Edits to a minibinder against an ASCH domain-containing protein

The target was an ASCH domain-containing protein from Alphaproteobacteria.

Target sequence: MKHLIEVYPFAYHKILGGQRKIDLRLYLKRFHNIRVGDTIEYVNAETKSCLLREVKGIALFQDFKTLIDMLPPEMIGYHDREEIRLRVERQYSKEEQQKYGVCALFIAEPETAKVVKMNFLERSA

Starting binder sequence: MSEKFEKNRKEQYKFTKEFFKDLREVFKKLDKIKSREERLEIIREYLRKKQKNPYSSPLVPSNPKLFEEFVKFLAEMYLELRELREKQ

The predicted pose of the binder on its target:
């Protein structure tokens, strides 16, 4: 299944460049149908450029404090835990975290990107 | 499906915390070992223990192959970052 997530340009480029392998979000209801093996289409909110990532895992936490304590900050593109904490606290209130919970989406280049070239060659005949 | 998830939220958070807590102990064992083959065996032992607990969450894969791929993905990320720090 494919899921669309619109992101700000900074986040888009961190994902595109491979620095962000873990996408941190409130666990909103629209994300409850995401499953391991699904594809996420990330859309740059300004340019509307797109990229695809495969969901390798989904971890649910009660809040970002617990999530940050459990995950190394280097995996999410930050140098220290305090920097990450301040960023997520600016974006998400403690009330929103309590209401929805939070998640870490573990993402990687899709295997289909490598196979697509072979499939086009096979079908062009 | 979301209603069943809401009823099970506390159990999902408990499972997630136990999963990463246990995985951190696995990573500590990986730090003591340089052989990639020995590291893979430690990961397989962890997976064998976790296969005894049925997965009831739609977010954590019930498929053992996908779950194994996820744990290997996490181990590779951990080892890669550890190697980068050692080169500093």
């Amino acid at each position: 299944m494919k899921h669309l997530i619109e992101v700000y340009p900074f986040a888009y480029h961190k994902i595109l460049g491979g620095q962000r392998k873990i996408d941190l979000r409130l666990y909103l209801k629209r994300f409850h149908n995401i499953r391991v093996g699904d594809t996420i289409e990330y859309v740059n909110a300004e340019t509307k450029s797109c990229l695809l990532r495969e969901v390798k895992g989904i971890a649910l936490f009660q809040d970002f404090k617990t999530l940050i304590d459990m995950l190394p900050p280097e995996m999410i593109g930050y140098h220290d835990r305090e920097e990450i904490r301040l960023r997520v606290e600016r974006q998400y209130s403690k009330e929103e975290q309590q209401k929805y919970g939070v998640c870490a989406l573990f993402i990687a280049e899709p295997e289909t990107a490598k196979v697509v070239k072979m499939n086009f060659l096979e079908r062009s005949a | 499906m979301s209603e069943k998830f809401e009823k099970n939220r506390k159990e999902q958070y408990k499972f997630t915390k136990e999963f990463f807590k246990d995985l951190r102990e696995v990573f500590k064992k990986l730090d003591k070992i340089k052989s990639r083959e020995e590291r893979l065996e430690i990961i397989r032992e962890y997976l064998r223990k976790k296969q005894k607990n049925p997965y009831s969450s739609p977010l954590v894969p019930s498929n053992p192959k996908l779950f194994e791929e996820f744990v290997k993905f996490l181990a590779e990320m951990y080892l890669e970052l550890r190697e980068l720090r050692e080169k500093q």

All structures and outcomes described here are model predictions, and none has been checked by experiment.

1. The first variant carried L66F, in the binder's third helix, where leucine lay against target V36. It was predicted to bind about as well as the starting design, which remained the template. Phenylalanine met the same valine and nothing more, suggesting that either hydrophobic side chain could cover this spot.

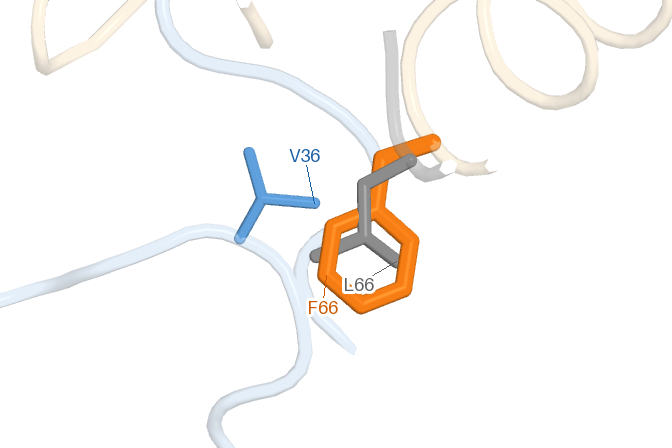
Binder edit L66F beside target V36, with the old side chain in gray, the new one in orange and target residues in blue. Each close-up shows one of several predicted models, with close polar atoms joined by dashes; the description keeps to bonds found in a majority of the models.

2. R9M/L59Y/L74F spanned three parts of the binder. R9, in the first helix, hydrogen-bonded to the backbone of target Q98, K99 and Y100; loop residue L59 touched target Y27, I58 and L60; and third-helix L74 touched target F106. The modelled interaction became weaker. The pose shifted, with M9 meeting target Y27 and L60, Y59 adding a backbone hydrogen bond to target I58, and F74 also reaching target P72 and M75. These gains may not have offset the lost hydrogen bonds of binder R9 and R24, but no edit could be blamed individually.

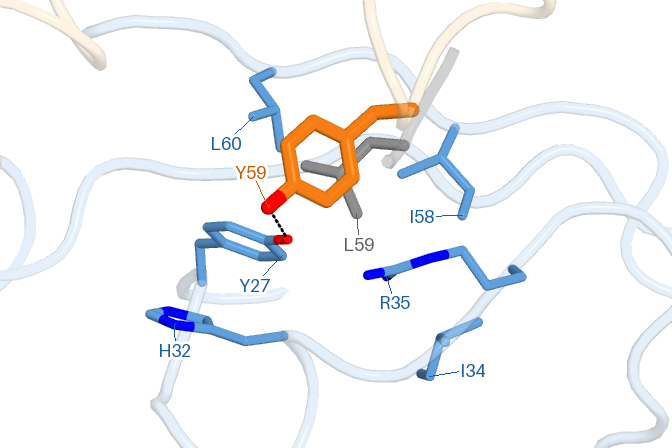
Binder edit L59Y with target Y27, I58, L60 and nearby residues.

3. R9E reversed the charge of the arginine that bonded to the backbone of target Q98 to Y100. This edit was expected to reduce affinity. Glutamate found no lasting partner, probably because a carboxylate cannot donate hydrogen bonds to backbone carbonyls as arginine can.

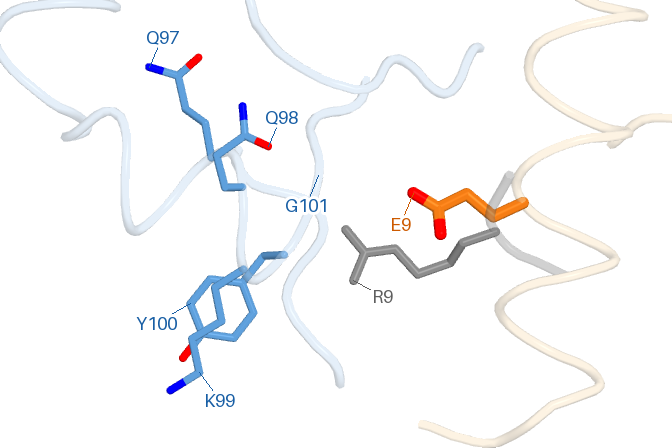
Binder edit R9E beside target residues Q97 to G101.

4. F73D put an acid in the third helix, in place of a ring resting on target K56, F106 and A108. The variant outperformed the starting design in silico and became the template. Aspartate touched only K56, and in a shifted pose binder E69 formed a salt bridge with that lysine while binder L66 reached target G37. Acidic groups near the lysine may have helped, although several hydrophobic contacts disappeared and the contacts explained the gain only in part.

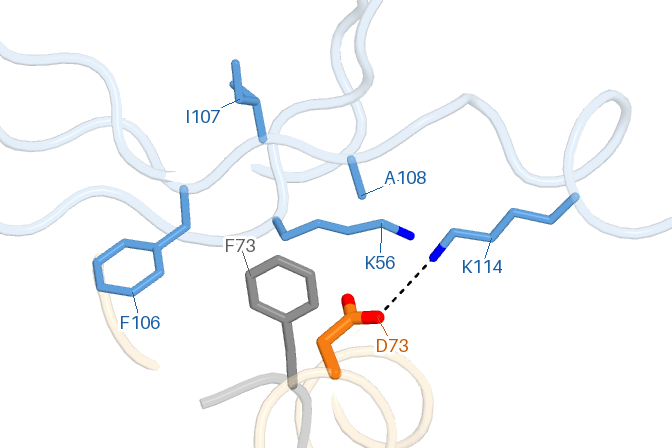
Binder edit F73D with target K56, F106 and A108.

5. Next came F5L/F20L/L84F. In the first helix, F5 now had no stable contact, whereas F20 sat among target A59, F61, L71 and F106; L84, in the third helix, touched target E74. The variant was predicted to bind much worse than the template. L20 reached only target M70 and L71, and neither L5 nor F84 engaged the target. Poorer filling of the hydrophobic patch was a plausible cause, though the edit at 84 could also have mattered.

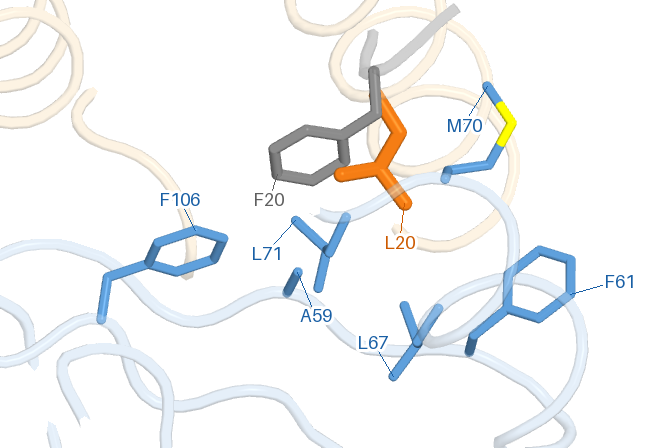
Binder edit F20L among target A59, F61, M70, L71 and F106.

6. F5Y/T16V/E69G altered the unengaged F5 and two interface residues. First-helix T16 lay on target A59, L60 and F61 and hydrogen-bonded to the L60 backbone, while third-helix E69 paired with target K56, close to the acidic target residues E54 and E111. The variant underperformed severely in silico, and no reliable pose emerged. Valine lacks threonine's hydroxyl, and glycine both removes the charge and tends to destabilize helices, so either edit might have contributed.

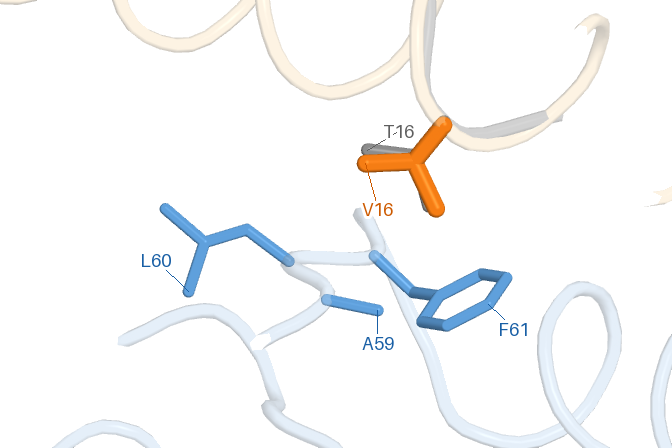
Binder edit T16V beside target A59, L60 and F61.

7. S2Q/F5Y/R24F was confined to the first helix, where S2 and F5 had no regular partners and R24 only grazed target D69 and M70. The edits were expected to reduce affinity greatly. F24 met target P72, and Q2 and Y5 stayed unengaged. Binder D73 lost target K56 and binder E80 lost target M75, but these small changes did not readily explain so large a decline.

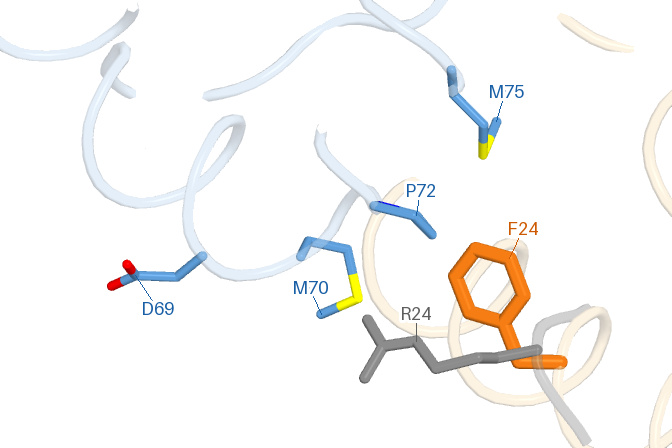
Binder edit R24F near target D69, M70, P72 and M75.

8. In Q12V/L59F/D73A, the replaced residues were first-helix Q12, which brushed target L60; loop residue L59, which touched target I58 and A59 and shared a backbone hydrogen bond with I58; and D73, against target K56. The modelled interaction grew much weaker. V12 settled on L60, and F59 and A73 kept their predecessors' neighbours, but the bond to I58 was gone. That loss or the removal of an acid near K56 may have contributed, though the edits could not be separated.

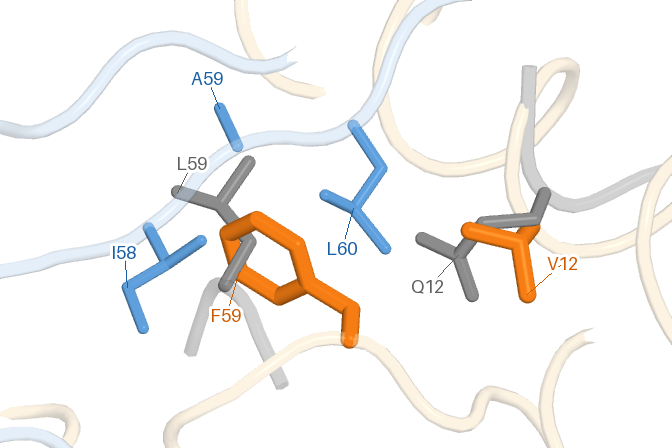
Binder edits L59F and Q12V with target I58, A59 and L60, the old binder being laid onto the new pose.

9. P58L replaced a loop proline that touched target I58. Predicted binding was essentially unchanged, and the edit was not retained. Leucine also reached target R35 and L60 and made a backbone hydrogen bond with I58, plausibly using the amide hydrogen that proline lacks. Binder L59 lost its own bond to I58, however, so the gain may have amounted to an exchange.

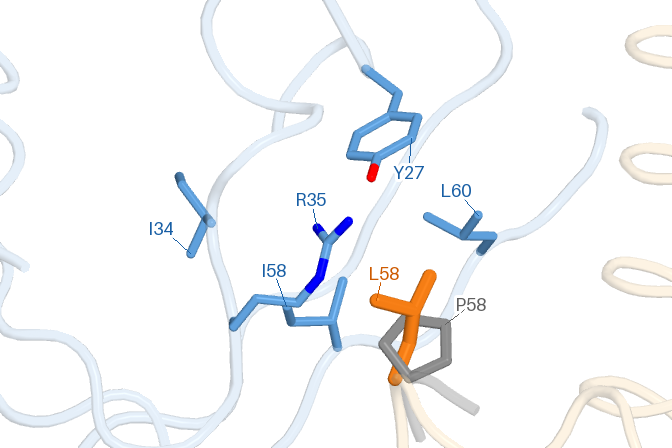
Binder edit P58L with target R35, I58 and L60.

10. E80D shortened a third-helix glutamate that formed a salt bridge with target K21 and also touched target M75. This single edit was predicted to make binding far worse. Aspartate held neither contact, and binder L84 lost target E74, among other rearrangements. Since the charge was preserved, the site apparently required glutamate's extra methylene to reach the lysine.

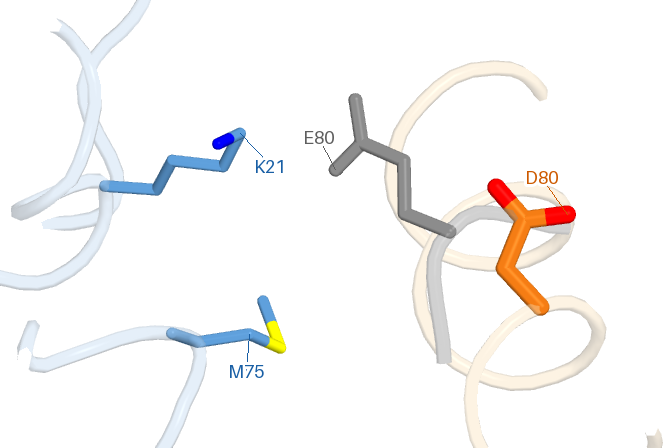
Binder edit E80D beside target K21 and M75.

11. R9Q/M77G/E80D combined the same shortening with edits to R9, now bonded to the backbone of target Y100, and third-helix M77, which lay on target M75. The variant underperformed the template by a wide margin in silico. Q9 only skimmed Y100, and G77 and D80 made no persistent contact. E80D alone had caused a large predicted loss, so the cost of the other edits remained unknown.

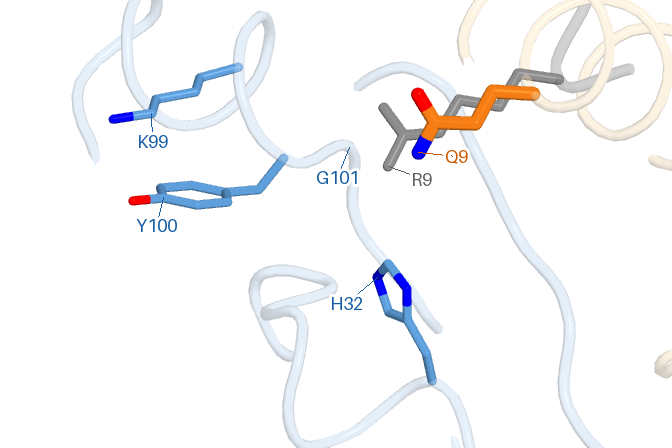
Binder edit R9Q near target K99, Y100 and G101.

12. Y13N exchanged a first-helix tyrosine, spread across target L60, F61 and Q62, for a small polar residue. The expected affinity fell sharply, and the binder could no longer be placed with confidence. The broad aromatic side chain probably anchored the helix on this stretch of the target, which asparagine was too small and polar to cover.

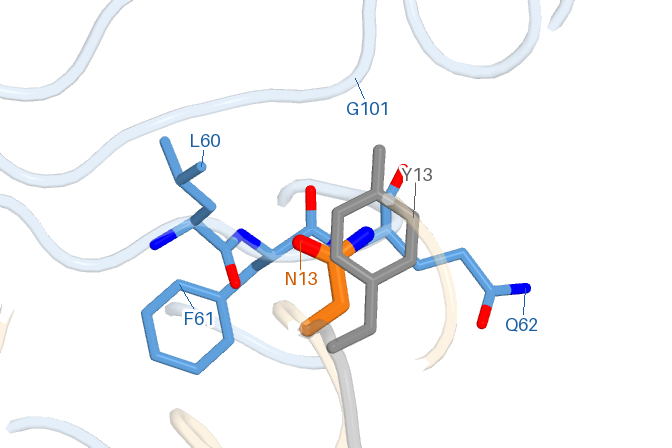
Binder edit Y13N with target L60, F61 and Q62, the variant being laid onto the earlier design's pose.

13. P58E placed an acid at the loop position where proline touched target I58. The variant was predicted to bind worse. Glutamate made the backbone hydrogen bond to I58, as leucine had, but provided no packing and no salt bridge to target R35. Comparison with proline and leucine suggested that a nonpolar side chain mattered more here than the bond did.

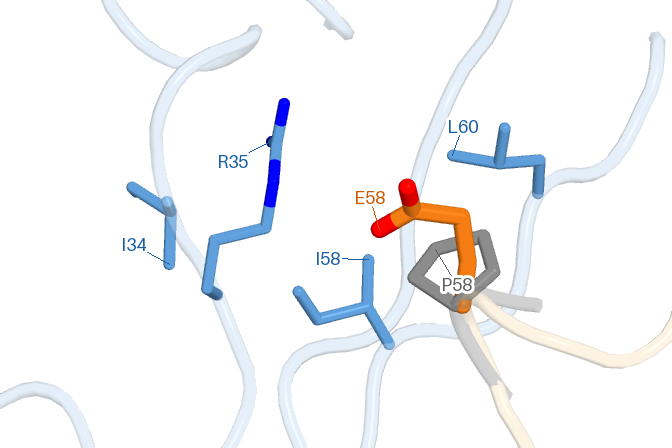
Binder edit P58E with target R35, I58 and L60.

14. T16N/E80I/L81T changed T16, on target A59 to F61; E80, paired with target K21; and third-helix L81, which covered target P72, E74 and M75. The modelled interaction weakened greatly. N16 preserved threonine's contacts, including the hydrogen bond. I80 still touched target K21 and M75 but could not form a salt bridge, and T81 retained only P72. The third-helix edits were thus the likelier causes, consistent with the earlier sensitivity of position 80.

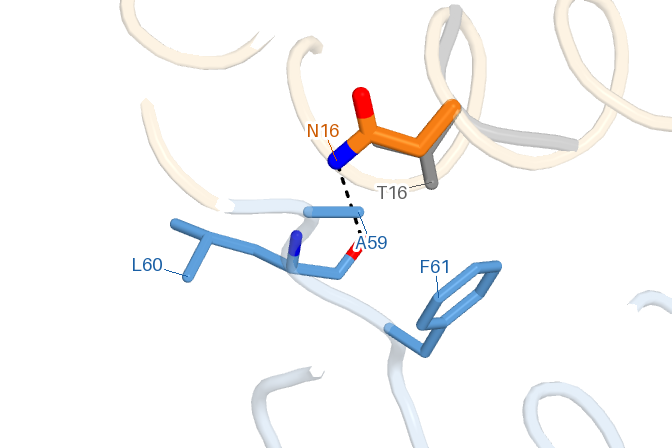
Binder edit T16N beside target A59, L60 and F61.

15. R9K/F20V/M77A reduced the size of three side chains: R9, bonded to target Y100; F20, in the patch around target F61 and F106; and M77, on target M75. The variant was predicted to bind far worse and yielded no dependable pose. Stripping hydrophobic bulk from both contacting helices may have left too little to seat the binder, although the role of each edit was unresolved.

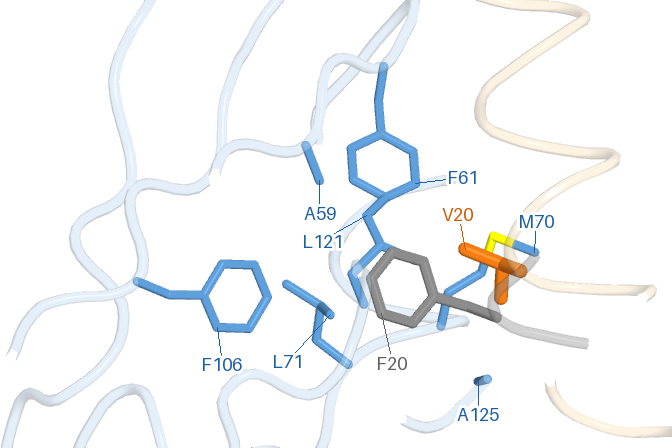
Binder edit F20V among target A59, F61, M70, L71 and F106.

16. L84Y introduced an aromatic ring near the end of the third helix, where leucine rested on target E74. It was expected to reduce affinity substantially. Tyrosine made only glancing contact with target E74 and H79, and binder D73 lost target K56. Phenylalanine had also failed to pack here in variant 5, suggesting that rigid rings fitted this edge of the interface poorly.

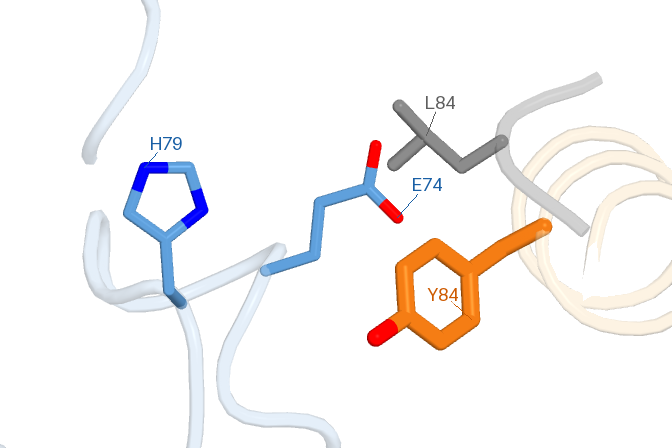
Binder edit L84Y near target E74 and H79.

17. R24W replaced the arginine that lightly touched target D69 and M70. The variant performed on a par with the template in silico and was not adopted. W24 hydrogen-bonded to the M70 backbone and lay against target L71 and P72, while binder L59 lost its hold on target I58. Gains at one site may have been cancelled at the other.

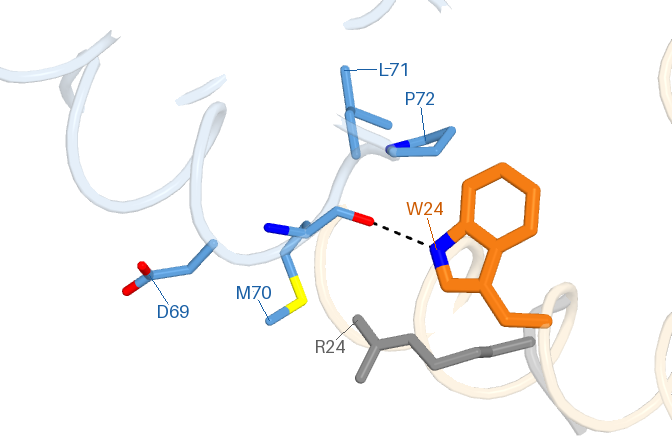
Binder edit R24W with target D69, M70, L71 and P72.

18. R24K/P58L/D73F changed R24, at the margin of target D69 and M70; P58, against target I58; and D73, against target K56. The variant was predicted to bind much better and became the template. L58 met target R35, I58 and L60 and bonded to the I58 backbone, while the restored F73 again covered target K56, F106 and A108. K24 merely lay near the like charge of target R81. Broader hydrophobic packing may have helped, but P58L alone had been neutral and removing F73 had earlier been favorable, so the gain could be credited only to the combination.

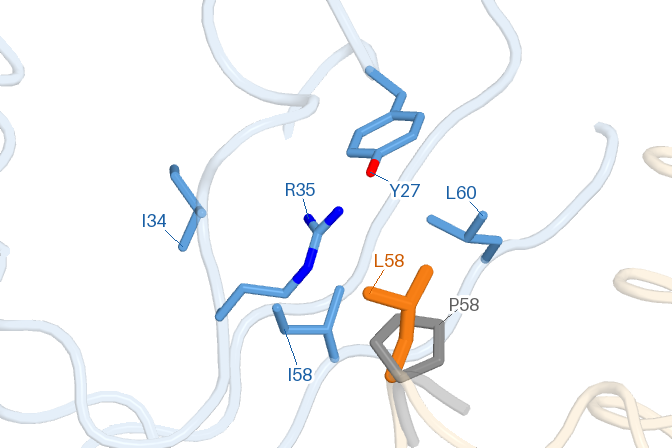
Binder edit P58L with target Y27, I34, R35, I58 and L60.

19. T16S removed a methyl group from the threonine that touched target A59, L60 and F61 and bonded to the L60 backbone. The modelled interaction was about as strong as before, and the template stood. Serine kept the hydrogen bond and the F61 contact, suggesting that the hydroxyl was the more important part of the side chain.

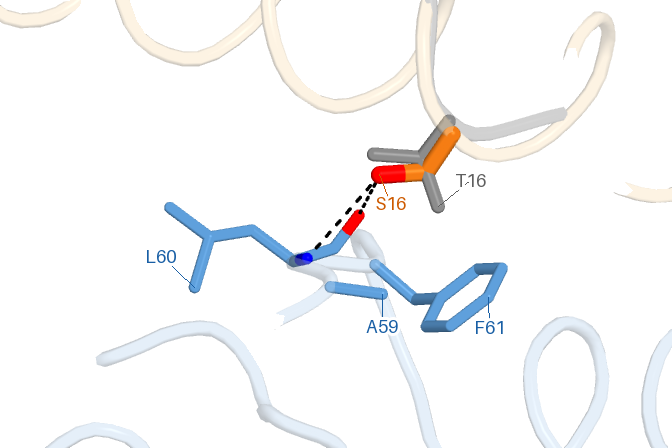
Binder edit T16S beside target A59, L60 and F61.

Variant 18 was the best design overall and was predicted to bind far better than the start. Because position 73 had returned to phenylalanine, it differed from the starting sequence only by R24K/P58L.

Final binder sequence: MSEKFEKNRKEQYKFTKEFFKDLKEVFKKLDKIKSREERLEIIREYLRKKQKNPYSSLLVPSNPKLFEEFVKFLAEMYLELRELREKQ

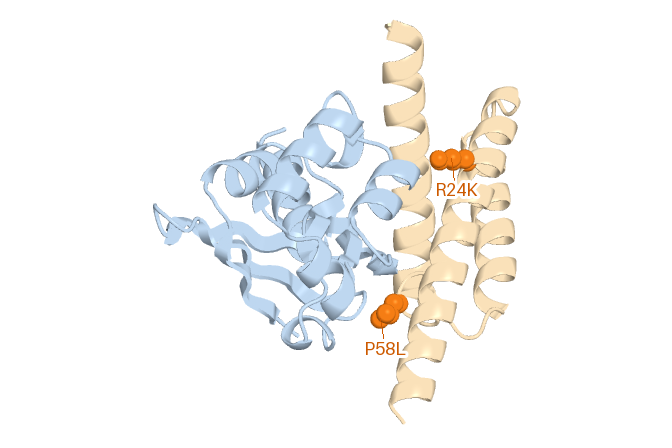
The final complex, with the target in pale blue, the binder in pale orange and side chains that differ from the start as orange spheres.

Taken together, the predictions favored a binder that covered the target strand from K56 to F61 and the adjoining hydrophobic surface. In the binder's first helix, this meant an aromatic residue at 13, a small hydrogen-bond donor at 16 for the target L60 backbone and, on evidence from combined edits only, phenylalanine at 20. Arginine was preferred to glutamate at 9. The binder loop was best served by nonpolar residues at 58 and 59, with backbone pairing to target I58.

In the third helix, the predictions favored glutamate at 80 to reach target K21 and leucine at 84 against target E74. The best design also kept E69 paired with target K56, and M77 and L81 on the target surface from P72 to M75, although these residues were never edited alone. Position 66 accepted leucine or phenylalanine, position 24 tolerated tryptophan, and the preference at 73 appeared to depend on the other edits. The changes to avoid, according to the predictions, were glutamate at 9 or 58, asparagine at 13, aspartate at 80, tyrosine at 84, and shrinking several hydrophobic interface residues at once.